Interviewer: The target is a DUF5615 family PIN-like protein from Cytophagales.

Its sequence is: MTIVTKDSDFSDRILLSVPPPKIIHIRIGNVSMRDFHALISSVWEDILTLSKEYKLVIVFKDRLEAVN

The starting minibinder is: SAREALKEALRNILRAVRSDKDLRRQVEANGFPADLSEKEIERLAEEFVESVPEDLFEKLARLAQKAYRKYKNGDSLPLLIFALFVLAVVRMNQ

Co-folded model of the target and the binder:
Amino acid sequence: MTIVTKDSDFSDRILLSVPPPKIIHIRIGNVSMRDFHALISSVWEDILTLSKEYKLVIVFKDRLEAVN
Amino acid sequence: SAREALKEALRNILRAVRSDKDLRRQVEANGFPADLSEKEIERLAEEFVESVPEDLFEKLARLAQKAYRKYKNGDSLPLLIFALFVLAVVRMNQ
Repeated sequence: MTIVTKDSDFSDRILLSVPPPKIIHIRIGNVSMRDFHALISSVWEDILTLSKEYKLVIVFKDRLEAVN
Repeated sequence: SAREALKEALRNILRAVRSDKDLRRQVEANGFPADLSEKEIERLAEEFVESVPEDLFEKLARLAQKAYRKYKNGDSLPLLIFALFVLAVVRMNQ
């Protein structure tokens, strides 16, 4: 289940399920929409690349983590 | 303009989601409706773009256009992930 809100710990957690069942989990904390777009666009290609190799990609404000 | 280029790319992405059985299934599995009217597609594209800082329109338009090109070449993952981000962002703003 994806829990998406704008202004709380849960509001800045986006969890996407993509095939094969893989998860992209965004955990960047409370950030402005401006900072959210800036971060996601800057690491976009890295998210795609890691998602092809790993079951779970976690996006933090300052790093990506990838776990099988 | 870069804003209109992004909107057009988003509309094409959402139309692809609507018309592709596997993409529709994956979007619905994430809890989003995929049977979108043209009116809904226009609304989603506009709401997403309203959330985007002006200095990122060009970059996001290029990423969306690349995702669409990859989809047309048989790699649907970038388009699917882009669509899910768009839908998640719009939902966050509701």

Designer: All the structures and binding effects discussed here are computed, and none is measured.

Interviewer: The first step pairs S51Y with I81E in the binder. What happens?

Designer: The pair is predicted to be severely damaging. In the starting design, our template, S51 on helix 3 hydrogen-bonds to the target's H37, while I81 on helix 5 nestles against the target's I24, W44 and L48. The variant has no reliable placement. Burying a charge in that hydrophobic patch could be costly, as could tyrosine's bulk, but the effects can't be separated.

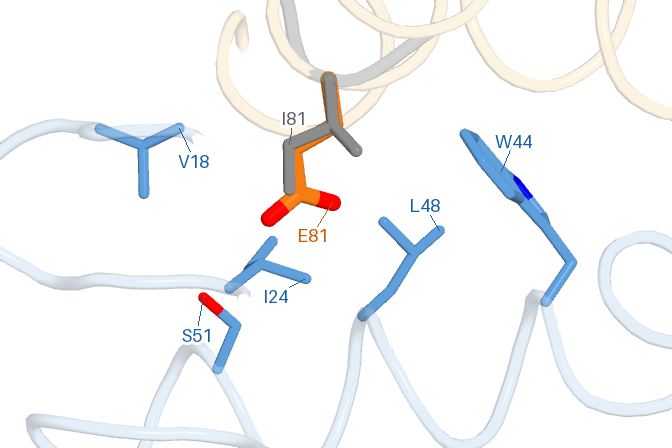
I81E, overlaid on the earlier design's pose near the target's I24, W44 and L48, with the old side chain gray, the new one orange and target residues blue. Each close-up shows one of several predicted models, with close polar atoms joined by dashes; only those that persist from model to model count as bonds in the text.

Interviewer: What about F48P together with M92L?

Designer: Heavy damage is predicted, and the binding mode becomes uncertain. The template's F48 lies against the target's H37, and its M92 against I14 and M33. Proline may disrupt helix 3, and branched leucine may fit poorly where flexible methionine sits on helix 5. Either could be responsible.

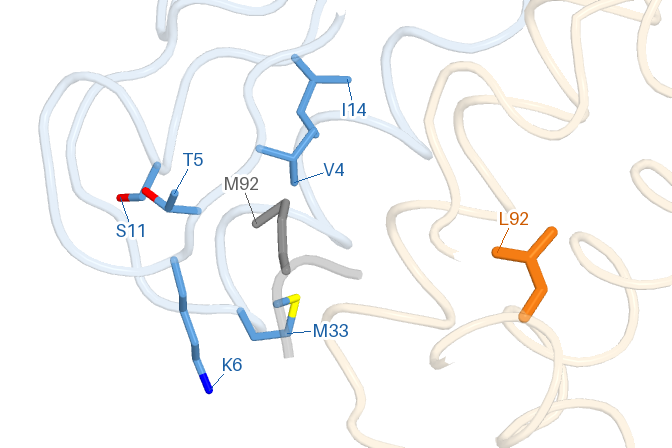
M92L, overlaid on the earlier design's pose, with target residues including I14 and M33.

Interviewer: And L56I with L84F?

Designer: These too are predicted to be very damaging. L56 on binder helix 4 meets the target's H37 and A38, and L84 on helix 5 meets L16. Both positions stay hydrophobic, yet no dependable complex emerges, which suggests that shape matters at one or both.

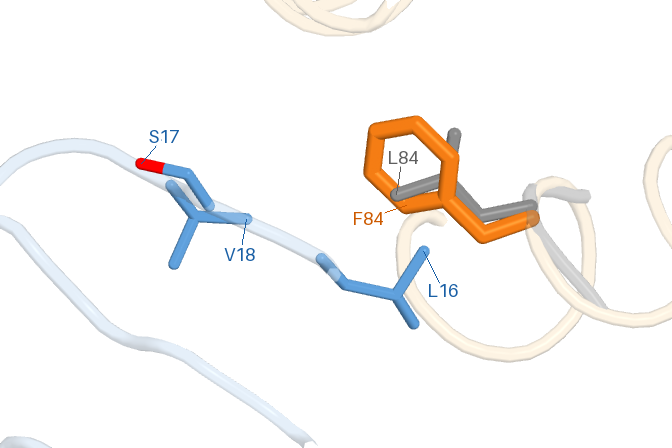
L84F beside the target's L16, S17 and V18.

Interviewer: How does A88G fare alone?

Designer: It is predicted to be strongly damaging. The methyl group of A88, on helix 5, rests against the target's I14. Glycine removes it and tends to loosen helices, which may be why the binder no longer finds a clear position.

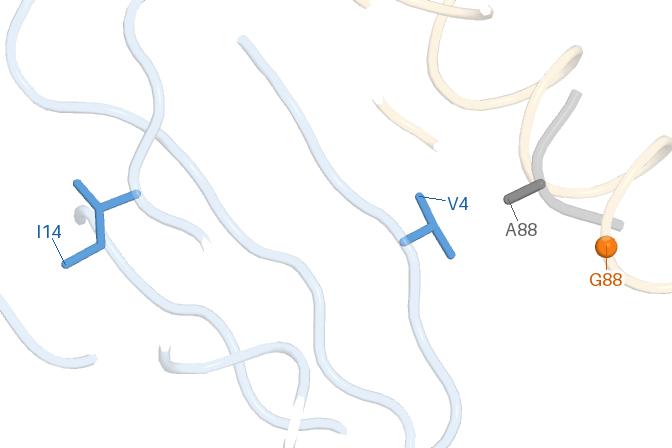
A88G with the target's V4 and I14.

Interviewer: And proline there, A88P?

Designer: That is predicted to be damaging, though less drastically. The arrangement is again uncertain. Proline offers carbon atoms that might meet the target's I14, but lacks the backbone NH a regular helix needs. I infer that alanine suits this spot by being both small and helix-friendly.

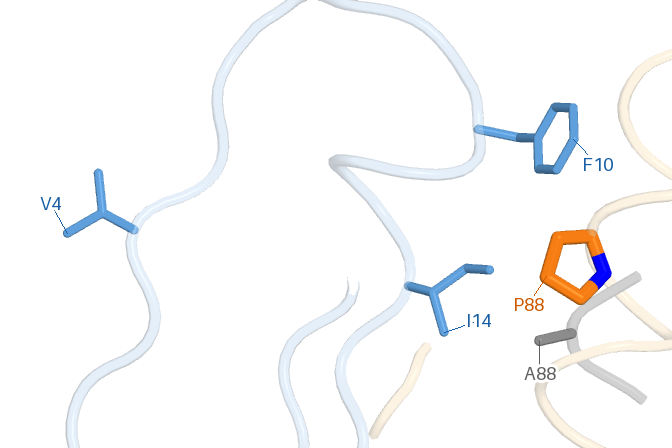
A88P with the target's V4, F10 and I14.

Interviewer: What does V52I do?

Designer: The prediction is that it's highly damaging. V52, in the loop between binder helices 3 and 4, touches the target's H37. Isoleucine adds just one carbon, yet the docking becomes unreliable. Space may be tight, though the contacts alone don't explain so large an effect.

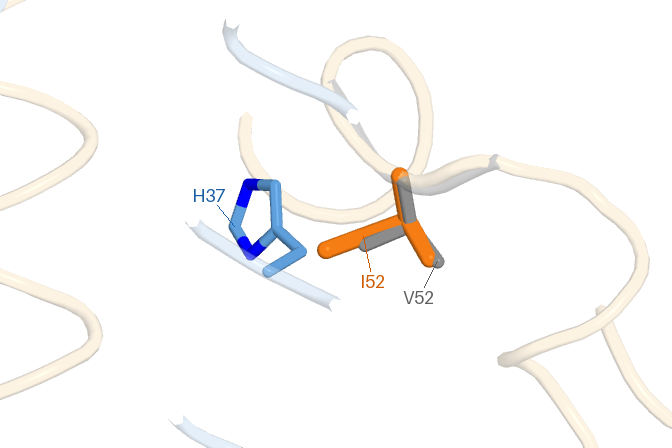
V52I next to the target's H37.

Interviewer: Next is P78Y.

Designer: It is predicted to be tolerated, with no real change. P78, early in helix 5, contacts the target's L48. Tyrosine keeps that contact and hydrogen-bonds to the target's E45. The binder's L77 also reaches L48 and its I81 reaches V18, but its D75 loses a salt bridge to the target's K52. Gains and losses may cancel, and the template keeps proline.

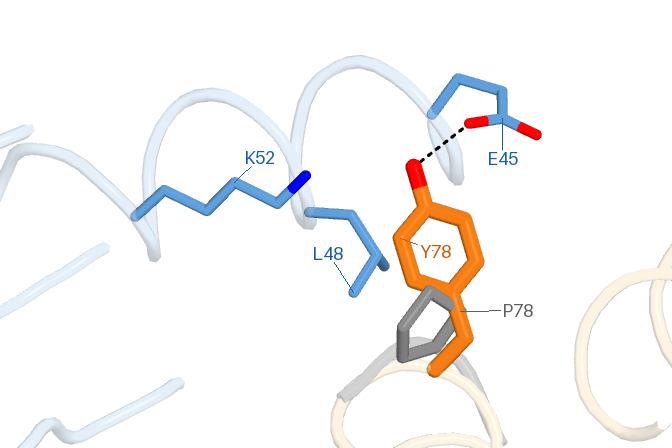
P78Y with the target's E45, L48 and K52.

Interviewer: What comes of V52F?

Designer: A large, damaging effect is predicted. A ring replaces the loop valine beside the target's H37, and no trustworthy complex results. Since isoleucine also fares badly, this position seems to have little room for anything larger than valine.

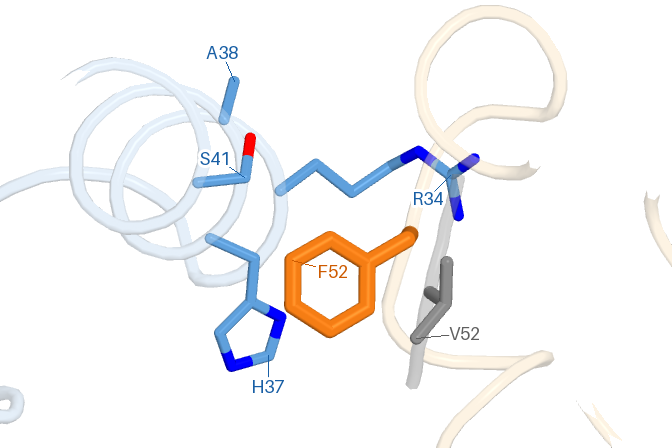
V52F with the target's R34, H37, A38 and S41.

Interviewer: And P78M?

Designer: Methionine is predicted to be severely damaging, leaving the binder without a settled position. Size alone can't be the cause, because tyrosine is accepted beside the target's L48. Perhaps methionine offers neither proline's rigidity nor tyrosine's hydrogen bond to E45, but that is conjecture.

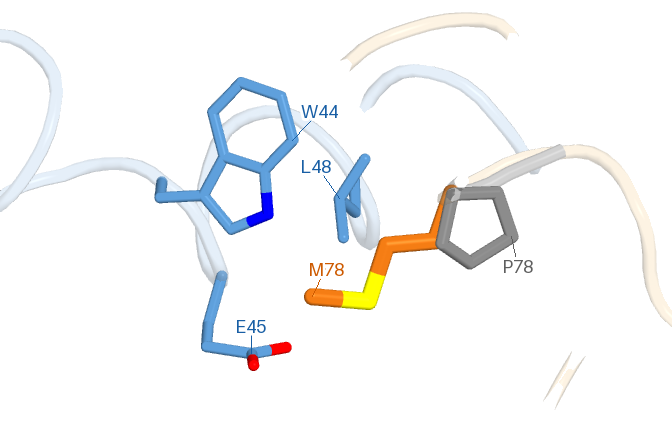
P78M, overlaid on the earlier design's pose, with the target's W44, E45 and L48.

Interviewer: How about F82L?

Designer: It comes out as strongly damaging in the predictions. F82 on helix 5 leans against the target's W44, and with leucine the interface can't be placed with confidence. A shorter, branched side chain may fail to reach across the tryptophan's broad face.

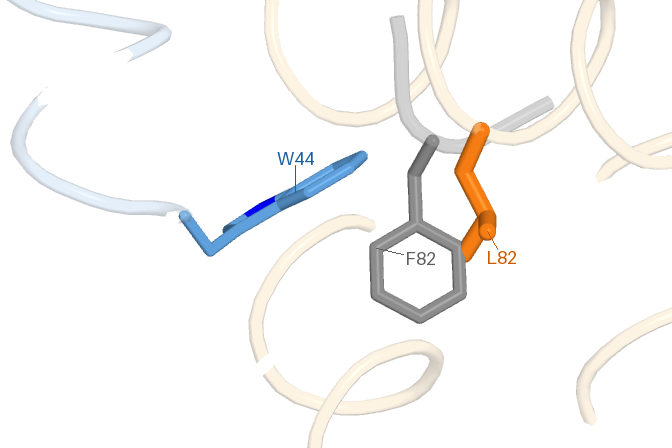
F82L beside the target's W44.

Interviewer: What follows from L77V?

Designer: This substitution is predicted to be very damaging. The template's L77, near the start of helix 5, spans the target's V18 and K52. Valine is shorter and less suited to helices, either of which could explain why the variant lacks a well-defined binding mode.

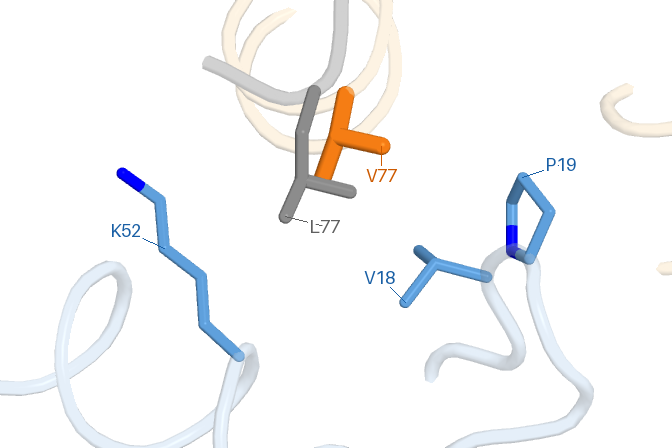
L77V with the target's V18, P19 and K52.

Interviewer: And S51G?

Designer: It is predicted to be heavily damaging, with the docking left uncertain. The binder's S51 touches the target's M33 and hydrogen-bonds to H37 through both side chain and backbone. Glycine loses the hydroxyl and may loosen the end of helix 3, so the serine probably helps hold this region against the histidine.

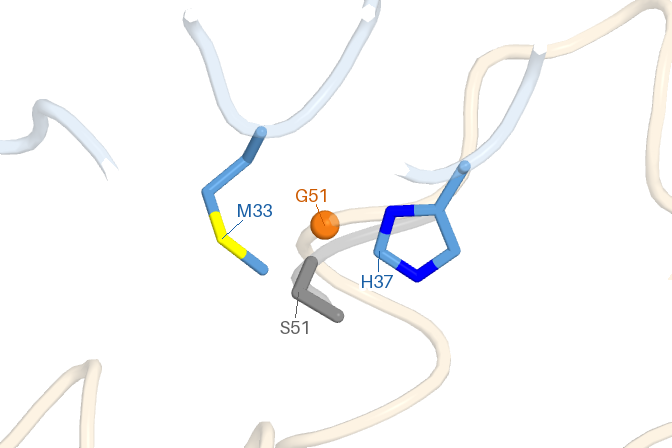
S51G with the target's M33 and H37.

Interviewer: What about K21P combined with S76P?

Designer: Together they are predicted to be highly advantageous, and this variant becomes the template. Neither position, 21 on helix 2 or 76 at the start of helix 5, keeps steady contact with the target before or after. The binder's F85 gains a contact with the target's H37, but that hardly explains the size of the effect. Proline often suits a helix's first turn and may stiffen the binder in a useful shape. Neither substitution can be credited alone.

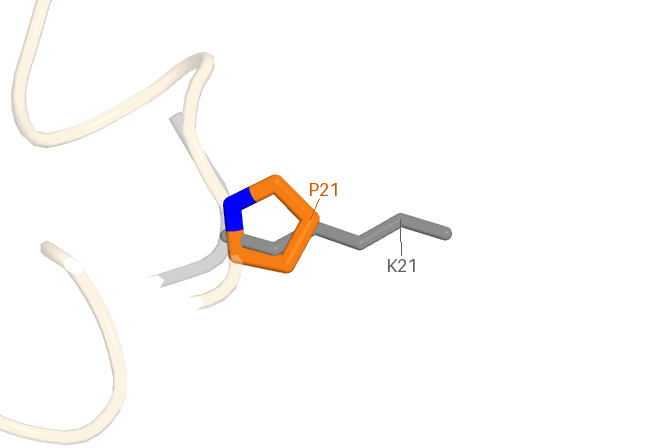
K21P, with no target residue near enough to be drawn.

Interviewer: On that template, what does L60Y do?

Designer: A large, advantageous effect is predicted, so Y60 joins both prolines in the template. L60 on helix 4 only grazes the target's H37 and S41. Tyrosine lies against both and hydrogen-bonds to H37, so it appears to fill spare room while supplying a polar partner. The gain comes despite the binder's D75 losing its salt bridge to K52 and F85 losing its contact with H37.

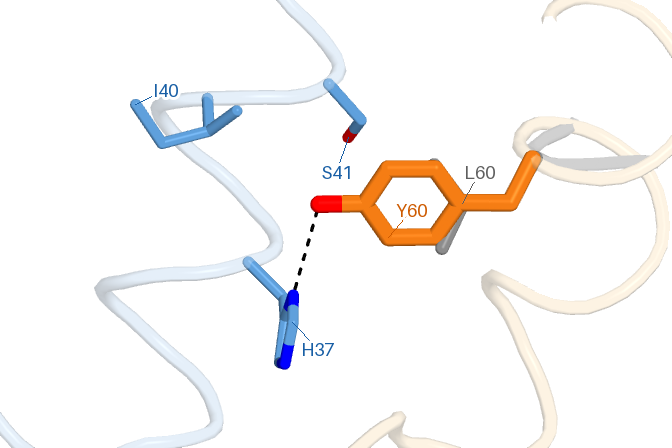
L60Y with the target's H37, I40 and S41.

Interviewer: How does L80D turn out?

Designer: It is predicted to be tolerated, making little difference. On helix 5, aspartate touches the target's V18 as leucine does, and the binder's I81 gains a contact with V18 too. Position 80 may be exposed enough for a charge to stay in water. The template keeps leucine.

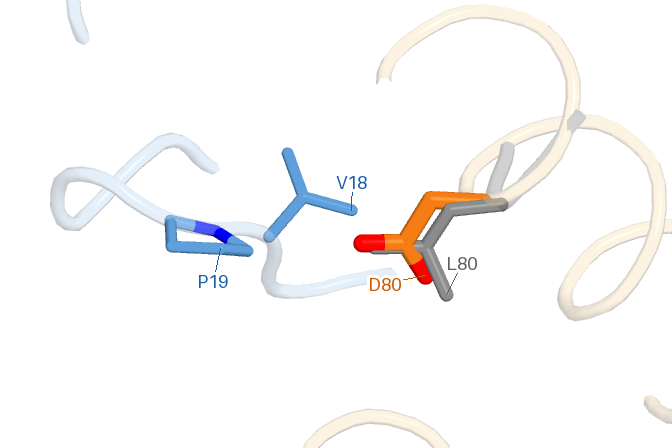
L80D with the target's V18 and P19.

Interviewer: And F82M?

Designer: The predictions show it as tolerated and essentially neutral, so F82 stays. Methionine preserves the contact with the target's W44, so a ring isn't essential here. Its length and flexibility may let it fit where leucine doesn't, although F82L is made on an earlier template, which clouds the comparison.

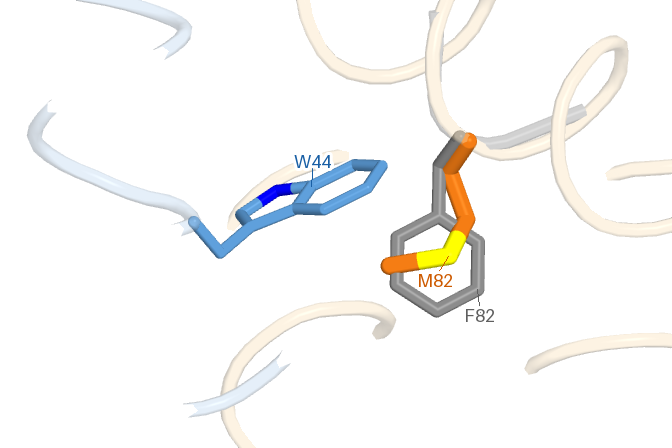
F82M beside the target's W44.

Interviewer: What happens with K66I?

Designer: It is predicted to be tolerated, with about the same result as the template, and isn't carried forward. K66 on helix 4 lies along the target's E45 and forms a salt bridge with it, whereas isoleucine only brushes that residue. The bridge apparently contributes little, as is common for charge pairs exposed to water.

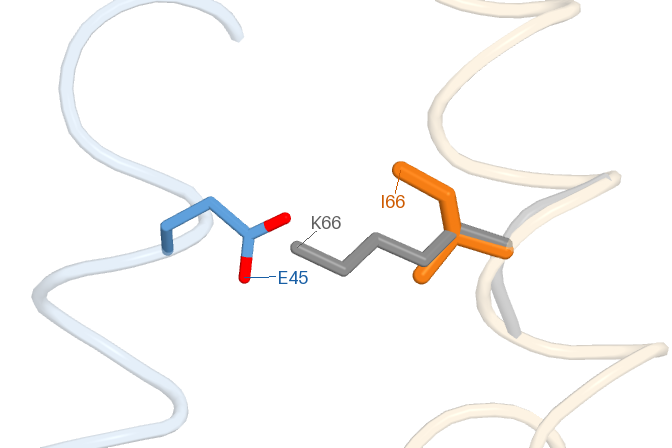
K66I beside the target's E45.

Interviewer: Which design is best overall?

Designer: The one carrying K21P, L60Y and S76P. It is predicted to be far better than the start, and its interface is modelled with confidence.

Its sequence is: SAREALKEALRNILRAVRSDPDLRRQVEANGFPADLSEKEIERLAEEFVESVPEDLFEKYARLAQKAYRKYKNGDPLPLLIFALFVLAVVRMNQ

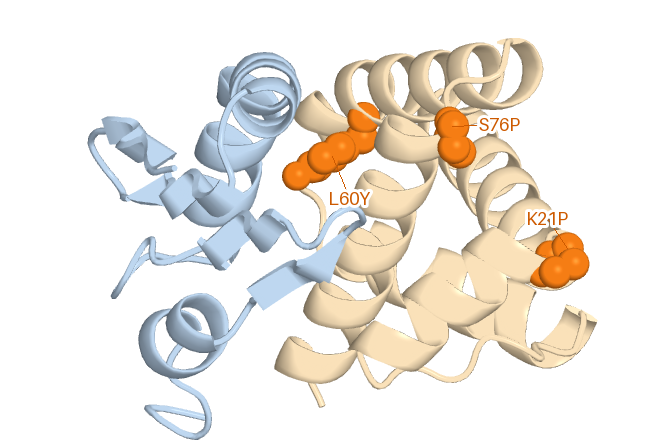
The whole final complex, with the target pale blue, the binder pale orange and the side chains that differ from the start as orange spheres.

Interviewer: So what does this target want from a binder?

Designer: The predictions favor a close fit around the target's H37. The binder surrounds it with F48, P53 and L56, a compact valine at 52, and hydrogen bonds from serine at 51 and tyrosine at 60.

They also favor a hydrophobic face on binder helix 5. There L77 meets the target's V18, I81 meets I24, W44 and L48, and F85 meets I26, F36, I40 and W44. L84, a small A88, V89 and M92 cover the target's L16, I14, F36 and F10. Phenylalanine or methionine suits position 82 against W44, and proline or tyrosine suits 78. The proline pair at 21 and 76 is favored without steady target contact, while L80 and the salt bridge from K66 appear replaceable.

The predictions argue against larger residues at 52, glycine at 51 or 88, proline at 88, valine at 77, methionine at 78 and, at least on the starting template, leucine at 82. A charge at 81 and proline at 48 look risky, though each appears only alongside another substitution. Keeping a residue hydrophobic is not enough for this target, where the predicted outcome often seems to turn on its length and branching.